# A minibinder against a Saccharopolyspora F420-dependent oxidoreductase

The target was a TIGR03618 family F420-dependent PPOX class oxidoreductase from Saccharopolyspora: MSRRGQITMSEDEIVEFIDERRVVVLASVKSDGRPHLVPMWFVPNGTTIEVWSYGRSQKTVNLRRDPRATLLLETGTDYGELRGVSLECGVEVFDEPEEVERLGLAIAVRYGQLTEAEAKDDGVREVMRGRAAKRVGFRFTPTRTLSWDHRKLGGTY

The starting design was an 81-residue minibinder: MSEERREEIDRIIEEVRAVGRESGRRGRLLAIHVILAAGNLRLAGDDPEEVALHKAELREVRARLDADTARLRELVDLLLR

Backbone model:
């Protein structure tokens, strides 16, 4: 087995790694071809990743024009602890108010801004509905995945 | 202190009770709104368009906080006279 094959994550490891991360880097392409990179909070479902953003943001403009996105999740500083997943994705943009509100609530719960009980409170949902009205959702579905887990090199040093 | 002033204080106390009941609920929702908006600002990094959008949301929340507390401040000022 090559060292590259040795450090590749299984499908289950990729799902677990994504779920453990709290920040994804979203890469999109500006009109002049320059990459636009931004850290995002996200909600995973397996390897599918959802984020939201203001409808007029640079990333929204980029992805409506050119729906190719690459997502990066990574951790570690020491060589033997580096881990990462790079996802080349197709992109669905959605703006149905109930779907965007659902996503906003899910993000808020995942990142500890709301409890699950607060996310069901009518007043809190009304606040979120107002915020969702200014935003769109993005659903990223991987078409190509790269991964590395340098902790798997430990037995071969 | 005149009897008129004592009656005015009693009316102010009753209004403070009513304002207080509703302000507690609205204050909690405004605090939640601040928390939600602050999370976005924390993540925005140094992208000036994203920062400007999140700060605009916080200014809207601040304006509602100011409006929600305005009556209570007015009632306190009446008591301070």
């Amino acid at each position: 087995m090559s060292r590259r094959g040795q450090i590749t994550m299984s499908e289950d490891e990729i799902v677990e790694f994504i779920d453990e991360r709290r920040v994804v880097v979203l890469a999109s392409v500006k009109s002049d071809g320059r990459p636009h990179l931004v850290p995002m909070w996200f909600v995973p479902n397996g390897t599918t990743i959802e984020v939201w953003s203001y409808g007029r943001s640079q990333k929204t403009v980029n992805l409506r024009r050119d729906p190719r996105a690459t997502l990066l999740l990574e951790t570690g500083t020491d060589y033997g602890e580096l881990r990462g997943v790079s996802l080349e994705c197709g992109v669905e943009v959605f703006d149905e108010p109930e779907e965007v509100e659902r996503l906003g609530l899910a993000i808020a719960v995942r990142y500890g801004q709301l409890t699950e009980a607060e996310a069901k409170d009518d007043g809190v949902r009304e606040v979120m509905r107002g915020r969702a009205a200014k935003r769109v959702g993005f659903r990223f579905t991987p078409t190509r995945t790269l991964s590395w887990d340098h902790r798997k090199l430990g037995g071969t040093y | 202190m005149s009897e008129e002033r004592r009656e005015e204080i009693d009316r102010i106390i009753e209004e403070v009770r009513a304002v207080g009941r509703e302000s507690g609920r609205r204050g909690r929702l405004l605090a939640i709104h601040v928390i939600l908006a602050a999370g976005n600002l924390r993540l925005a990094g140094d992208d000036p368009e994203e920062v400007a959008l999140h700060k605009a949301e916080l200014r809207e929340v601040r304006a509602r906080l100011d409006a929600d507390t305005a009556r209570l401040r007015e009632l306190v000022d009446l008591l301070l006279r």

Binder helix 2 lay against a largely nonpolar stretch of the target, including Leu114, Val124, Val127 and Met128, and reached as far as Trp41. Helix 3 covered the target's Tyr54 and offered glutamates to its Lys59, Arg131, Lys134 and Arg135. Every structure here, and every gain, loss or neutral effect, is a computational estimate rather than a measurement. All substitutions were in the binder.

## Helix 3 and the surface around target Tyr54

The first mutant combined p.Glu50Pro and p.Glu60Leu, and was predicted to bind more weakly than the starting design. The glutamates had formed salt bridges with the target's Lys59 and Lys134, respectively, and without them the model could not place the binder reliably. Proline may also have distorted the helix, but the two effects could not be separated.

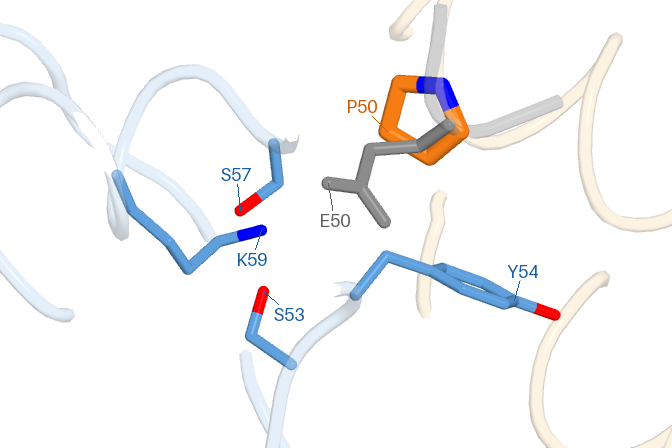
The p.Glu50Pro site near target Tyr54 and Lys59, with the old side chain gray, the new one orange and target residues blue. Throughout, dashed lines are the polar contacts of just the one model drawn; the text counts only contacts that most of the models share.

For p.Glu57Phe, predicted binding deteriorated. Glu57 had hydrogen-bonded to the target's Tyr54 and paired with its Arg131 and Arg135. No dependable pose emerged with phenylalanine, suggesting that these arginines needed a countercharge.

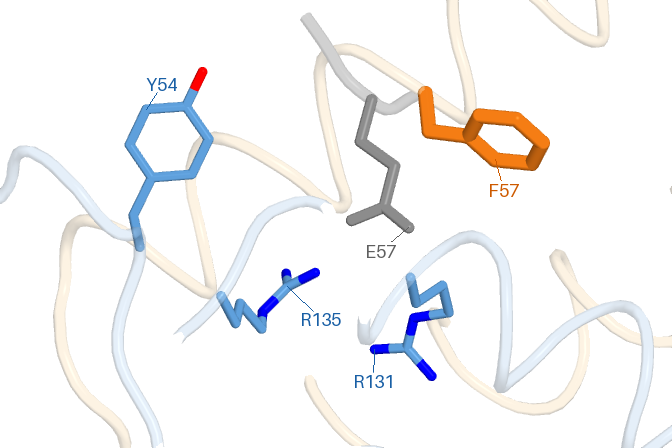
The p.Glu57Phe substitution with target Tyr54, Arg131 and Arg135.

With p.Leu43Met and p.Leu53Phe, the model indicated improved binding. Flexible Met43 kept leucine's contacts with the target's Pro39, Met40 and Trp41 and also reached Val23. The broader Phe53 stayed on target Tyr54 while extending to Lys134 and Arg135. Nearby, binder Asn40 gained a hydrogen bond to target Arg131, while His54 and Glu57 let go of target Tyr54. This mutant became the running best.

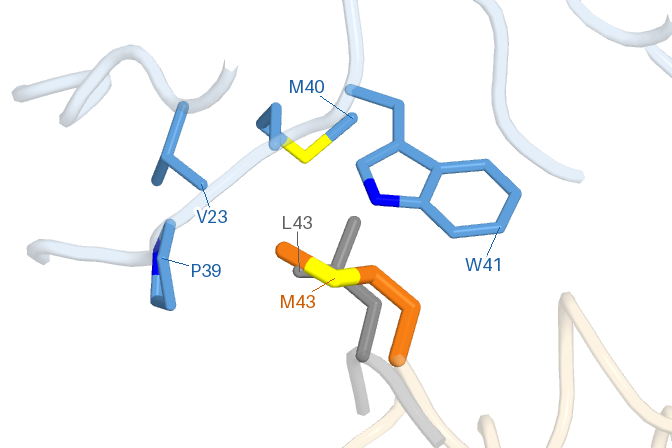
The p.Leu43Met substitution with target Val23, Pro39, Met40 and Trp41.

Versus the running best, p.His54Tyr was predicted to be the weaker binder. His54 now only grazed the target's Arg135, yet tyrosine left the docking uncertain. So marginal a contact did not explain the loss.

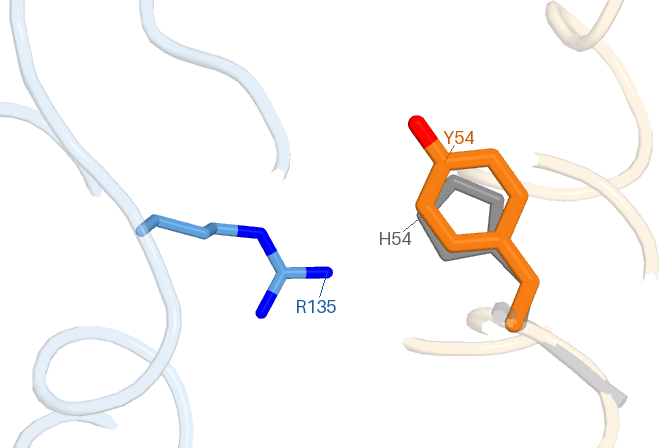
The p.His54Tyr substitution beside target Arg135.

For p.Glu49Tyr with p.Glu60Asp, predicted binding stayed about the same, and neither was kept. Tyr49 merely brushed the target's Tyr54, as glutamate had. The shorter Asp60 lost the salt bridge to target Lys134, hinting that this pair was dispensable.

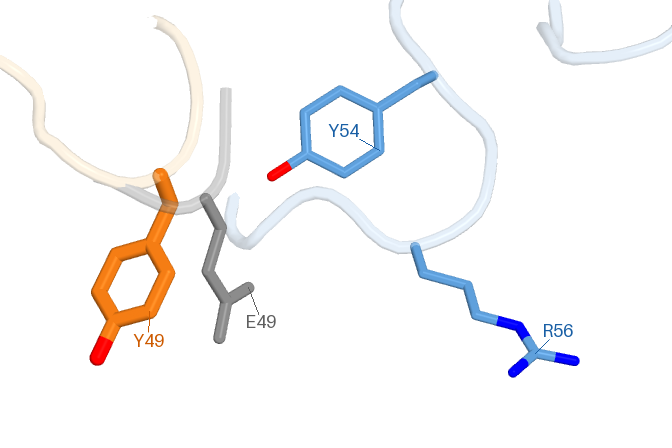
The p.Glu49Tyr substitution near target Tyr54 and Arg56.

## Helix 2 and the target's arginines

The model indicated impaired binding for p.Ile32Trp with p.Glu50Asp. Ile32 had rested on the target's Val124, and tryptophan added Leu114 and Glu118. However, binder Leu29 shifted from target Val124 to Val127, and Ile35 lost its packing and backbone hydrogen bond with target Gln113, as though the indole had displaced the helix. Asp50 kept the salt bridge to target Lys59 but no longer packed against Tyr54.

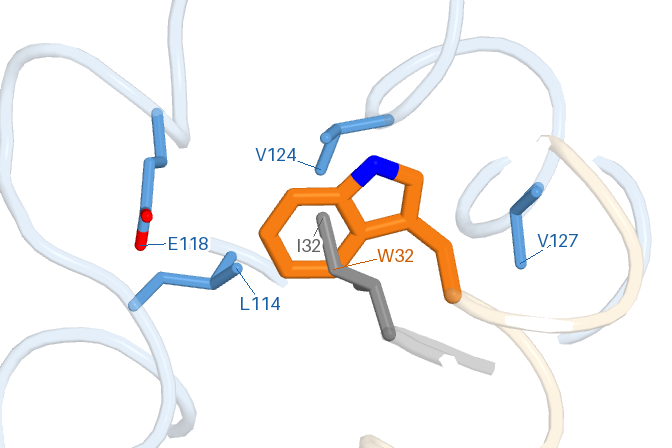
The p.Ile32Trp substitution with target Leu114, Glu118, Val124 and Val127.

The mutant carrying p.Asn40Glu, p.Arg42Lys and p.Glu50Asp was predicted to be the stronger binder. Where Asn40 had hydrogen-bonded to the target's Arg131, Glu40 formed salt bridges with Arg131 and Arg135, and both packed against and hydrogen-bonded to Trp52. Asp50 retained target Lys59 and Tyr54, adding hydrogen bonds to the tyrosine, including a backbone one. Lys42 only skimmed target Trp41, where arginine had made no lasting contact. Another carboxylate plausibly suited this basic patch, though no substitution was isolated. All three were carried forward.

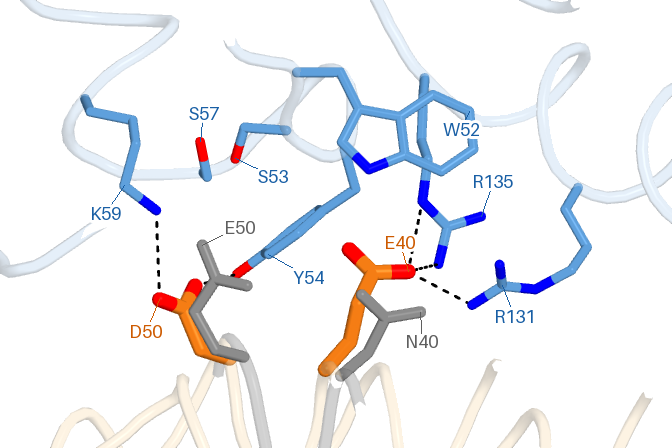
The p.Glu50Asp and p.Asn40Glu substitutions with target Trp52, Tyr54, Lys59, Arg131 and Arg135.

For p.His54Gln with p.Glu60Tyr, predicted binding worsened. Gln54 packed on the target's Tyr54, whereas histidine had just grazed Arg135, and Tyr60 gave up the Lys134 salt bridge without finding another partner. Binder Leu36 and Glu49 also lost backbone hydrogen bonds to target Arg131 and Tyr54, respectively, suggesting a change in seating.

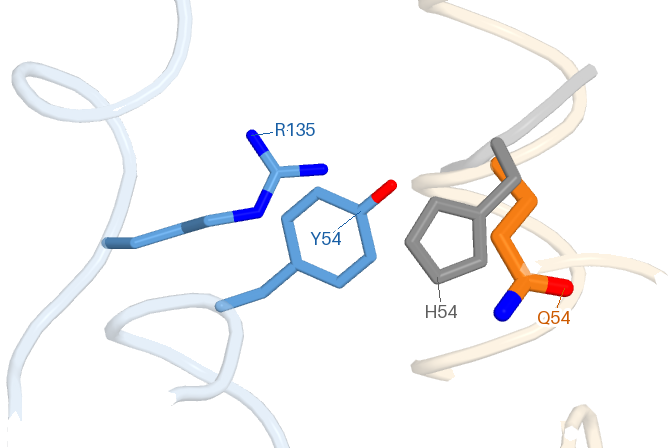
The p.His54Gln substitution with target Tyr54 and Arg135.

Modelled binding was severely impaired by p.Arg28Asn, p.Gly39Tyr and p.Glu49Leu together. Arg28 had paired with the target's Asp121, Gly39 had sat close to Trp41 and Gln113, and Glu49 had made a backbone hydrogen bond to Tyr54. The mutant had no convincing pose. A ring replacing glycine could well have clashed, but the other substitutions may have contributed.

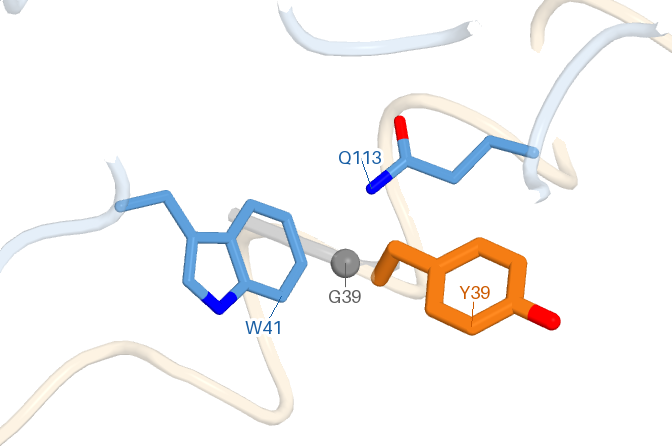
The p.Gly39Tyr substitution beside target Trp41 and Gln113.

Against the running best, p.Leu29Ala with p.Glu60Asn was expected to bind more weakly. Leu29 had covered the target's Gly123 and Val124, whereas alanine scarcely reached Gly123 and Val127. Asn60 lost the salt bridge to target Lys134. Reduced nonpolar burial was a reasonable, though unisolated, explanation.

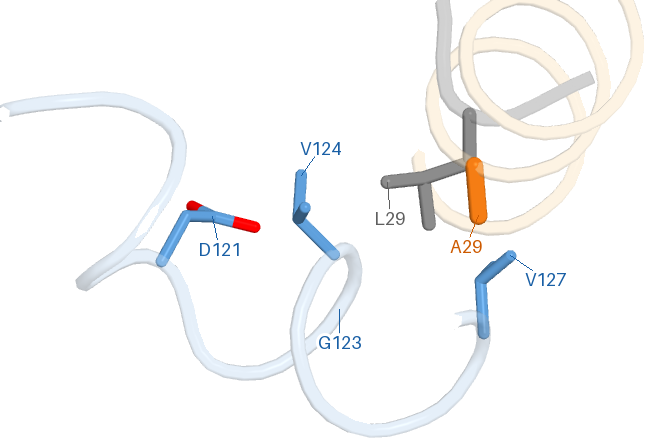
The p.Leu29Ala substitution with target Asp121, Gly123, Val124 and Val127.

When p.His54Tyr was tried on the current running best, predicted binding deteriorated. This time a pose was retained, with tyrosine grazing the target's Arg135 just as histidine had. Binder Leu36 lost its backbone hydrogen bond to target Arg131, but the cause of the decline remained unclear.

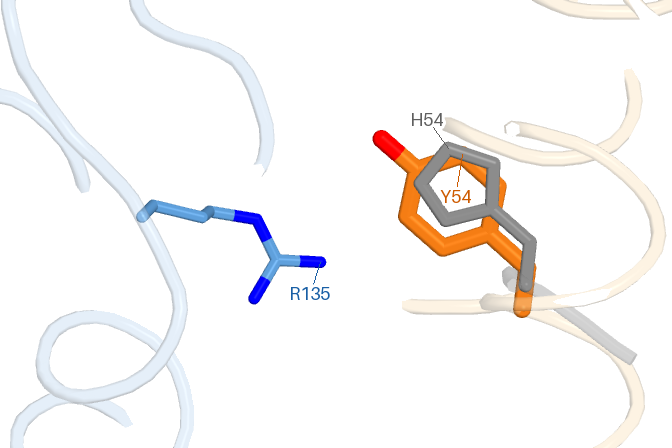
The p.His54Tyr substitution and target Arg135.

For p.Ala37Val with p.Met43Leu, the model indicated impaired binding. Valine, like alanine, only brushed the target's Arg131. Branched Leu43 held target Met40 and Trp41 but fell short of Val23 and Pro39, which methionine had reached.

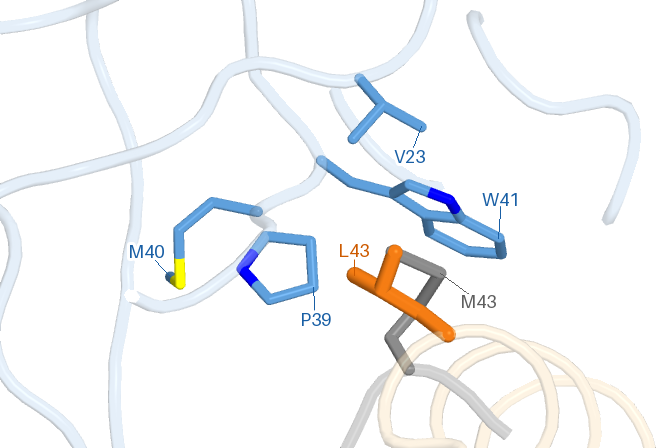
The p.Met43Leu substitution with target Val23, Pro39, Met40 and Trp41.

Alone, p.Ala37Val was predicted to bind about as well as the running best, and was not kept. Its contact with target Arg131 remained marginal. Binder Leu36 lost its hydrogen bond to that arginine and Glu40 its packing on target Trp52, without evident cost. The previous mutant had shared these losses, so its decline pointed to Leu43.

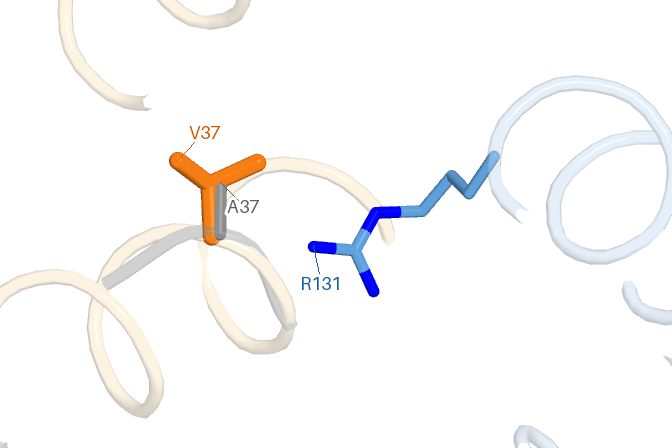
The p.Ala37Val substitution beside target Arg131.

## The periphery and the helical faces

For p.Glu22Thr with p.Asp77Glu, predicted binding improved greatly, giving a new running best. These positions, in helices 1 and 4, had no persistent target contact before or after. Binder Arg25 gained a salt bridge to target Asp121, so the effect may have been indirect, but the contacts did not account for its size.

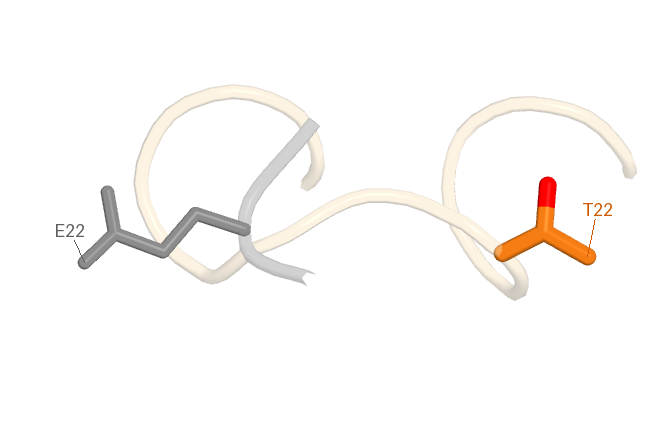
The p.Glu22Thr substitution, with the old binder laid onto the new pose and no target residue near enough to draw.

The model indicated impaired binding for p.Leu29Phe. The ring kept leucine's packing on the target's Gly123 and Val124 and added Asp121. Perhaps a rigid aromatic beside a carboxylate fitted less well; the extra contact evidently did not help.

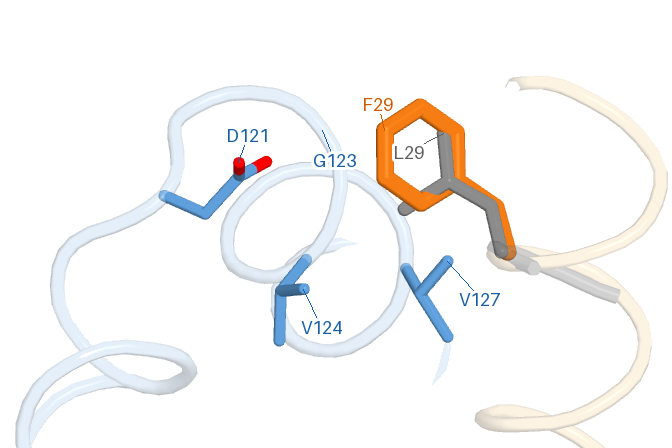
The p.Leu29Phe substitution with target Asp121, Gly123, Val124 and Val127.

Versus the running best, p.Glu60Met was predicted to be the stronger binder, and it was carried forward. Methionine traded the salt bridge with target Lys134 for a glancing contact, which did not explain the gain. Exposed ion pairs often contribute little, and the earlier losses involving position 60 had all included another substitution.

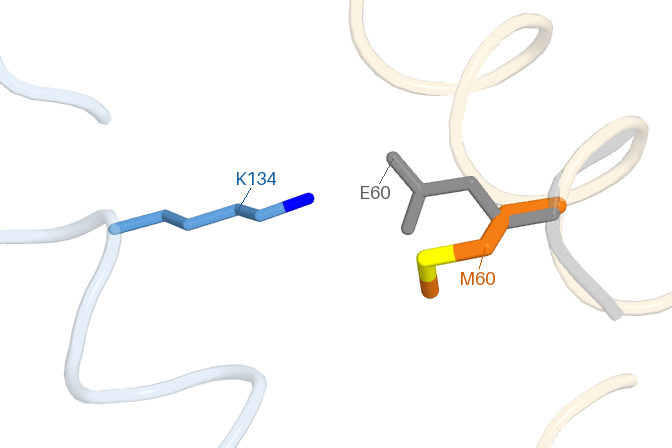
The p.Glu60Met substitution beside target Lys134.

For p.Phe53Pro, predicted binding deteriorated sharply. Proline packed on the target's Tyr54 and made a backbone hydrogen bond to it, but lost phenylalanine's reach to Lys134 and Arg135. Binder Glu49 and Asp50 also lost their hydrogen bonds to that tyrosine, consistent with proline distorting helix 3.

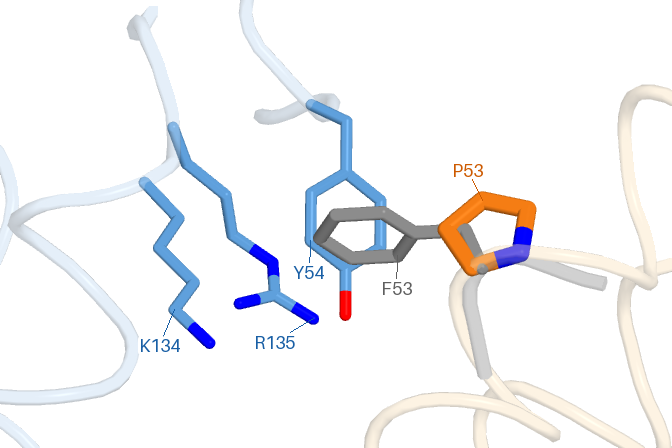
The p.Phe53Pro substitution with target Tyr54, Lys134 and Arg135.

With p.Ala37Leu and p.Glu57Lys, modelled binding was greatly impaired. Leu37 remained marginal against the target's Arg131. Lys57 lost the salt bridges to target Arg131 and Arg135 and only brushed Tyr54, while binder Leu36 came off target Leu114 and Glu40 lost its hydrogen bond to Trp52. Charge repulsion seemed the likeliest cause, in keeping with p.Glu57Phe, although Leu37 was never tested alone.

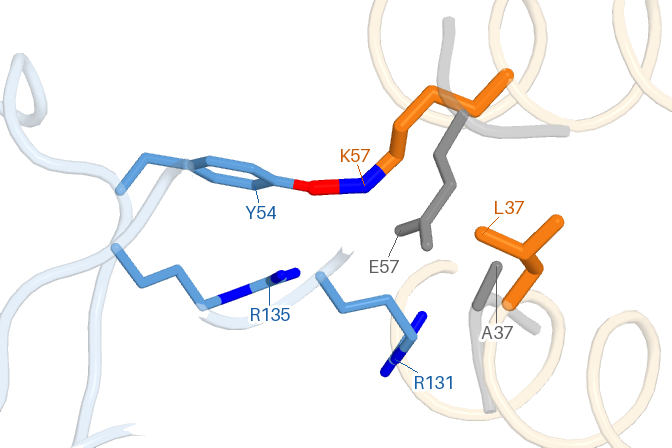
The p.Glu57Lys and p.Ala37Leu substitutions with target Tyr54, Arg131 and Arg135.

## What the target wants from a binder

The best design overall was the one completed by p.Glu60Met: MSEERREEIDRIIEEVRAVGRTSGRRGRLLAIHVILAAGELKMAGDDPEDVAFHKAELRMVRARLDADTARLRELVELLLR

It also carried p.Glu22Thr, p.Asn40Glu, p.Arg42Lys, p.Leu43Met, p.Glu50Asp, p.Leu53Phe and p.Asp77Glu. It had a confidently modelled interface and was predicted to bind far better than the start.

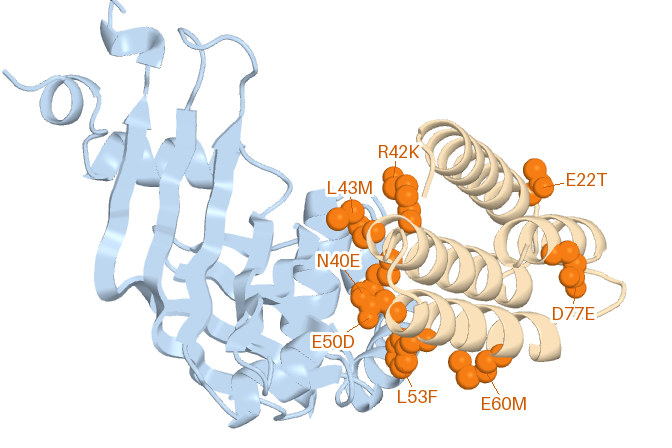
The final complex, with the target pale blue, the binder pale orange and side chains differing from the start as orange spheres.

The predictions favored carboxylates at binder positions 40 and 57, facing the target's Arg131 and Arg135, and at 50, facing Lys59. They favored phenylalanine at 53 across target Tyr54, and methionine at 43, reaching Val23 and Pro39. Medium-sized aliphatic residues at 29, 32, 35 and 36 covered the target surface from Gln113 to Met128. At the margin, binder Arg25 paired with target Asp121, and Arg17 hydrogen-bonded to the backbone of Gly112 and Gln113. Position 60 did not need a salt bridge, and methionine was preferred to glutamate there.

The predictions argued against removing the charge at 57, putting proline into helix 3, and placing phenylalanine at 29 or tyrosine at 54. Less certainly, since they came with other substitutions, alanine at 29 and large rings at 32 or 39 were also disfavored.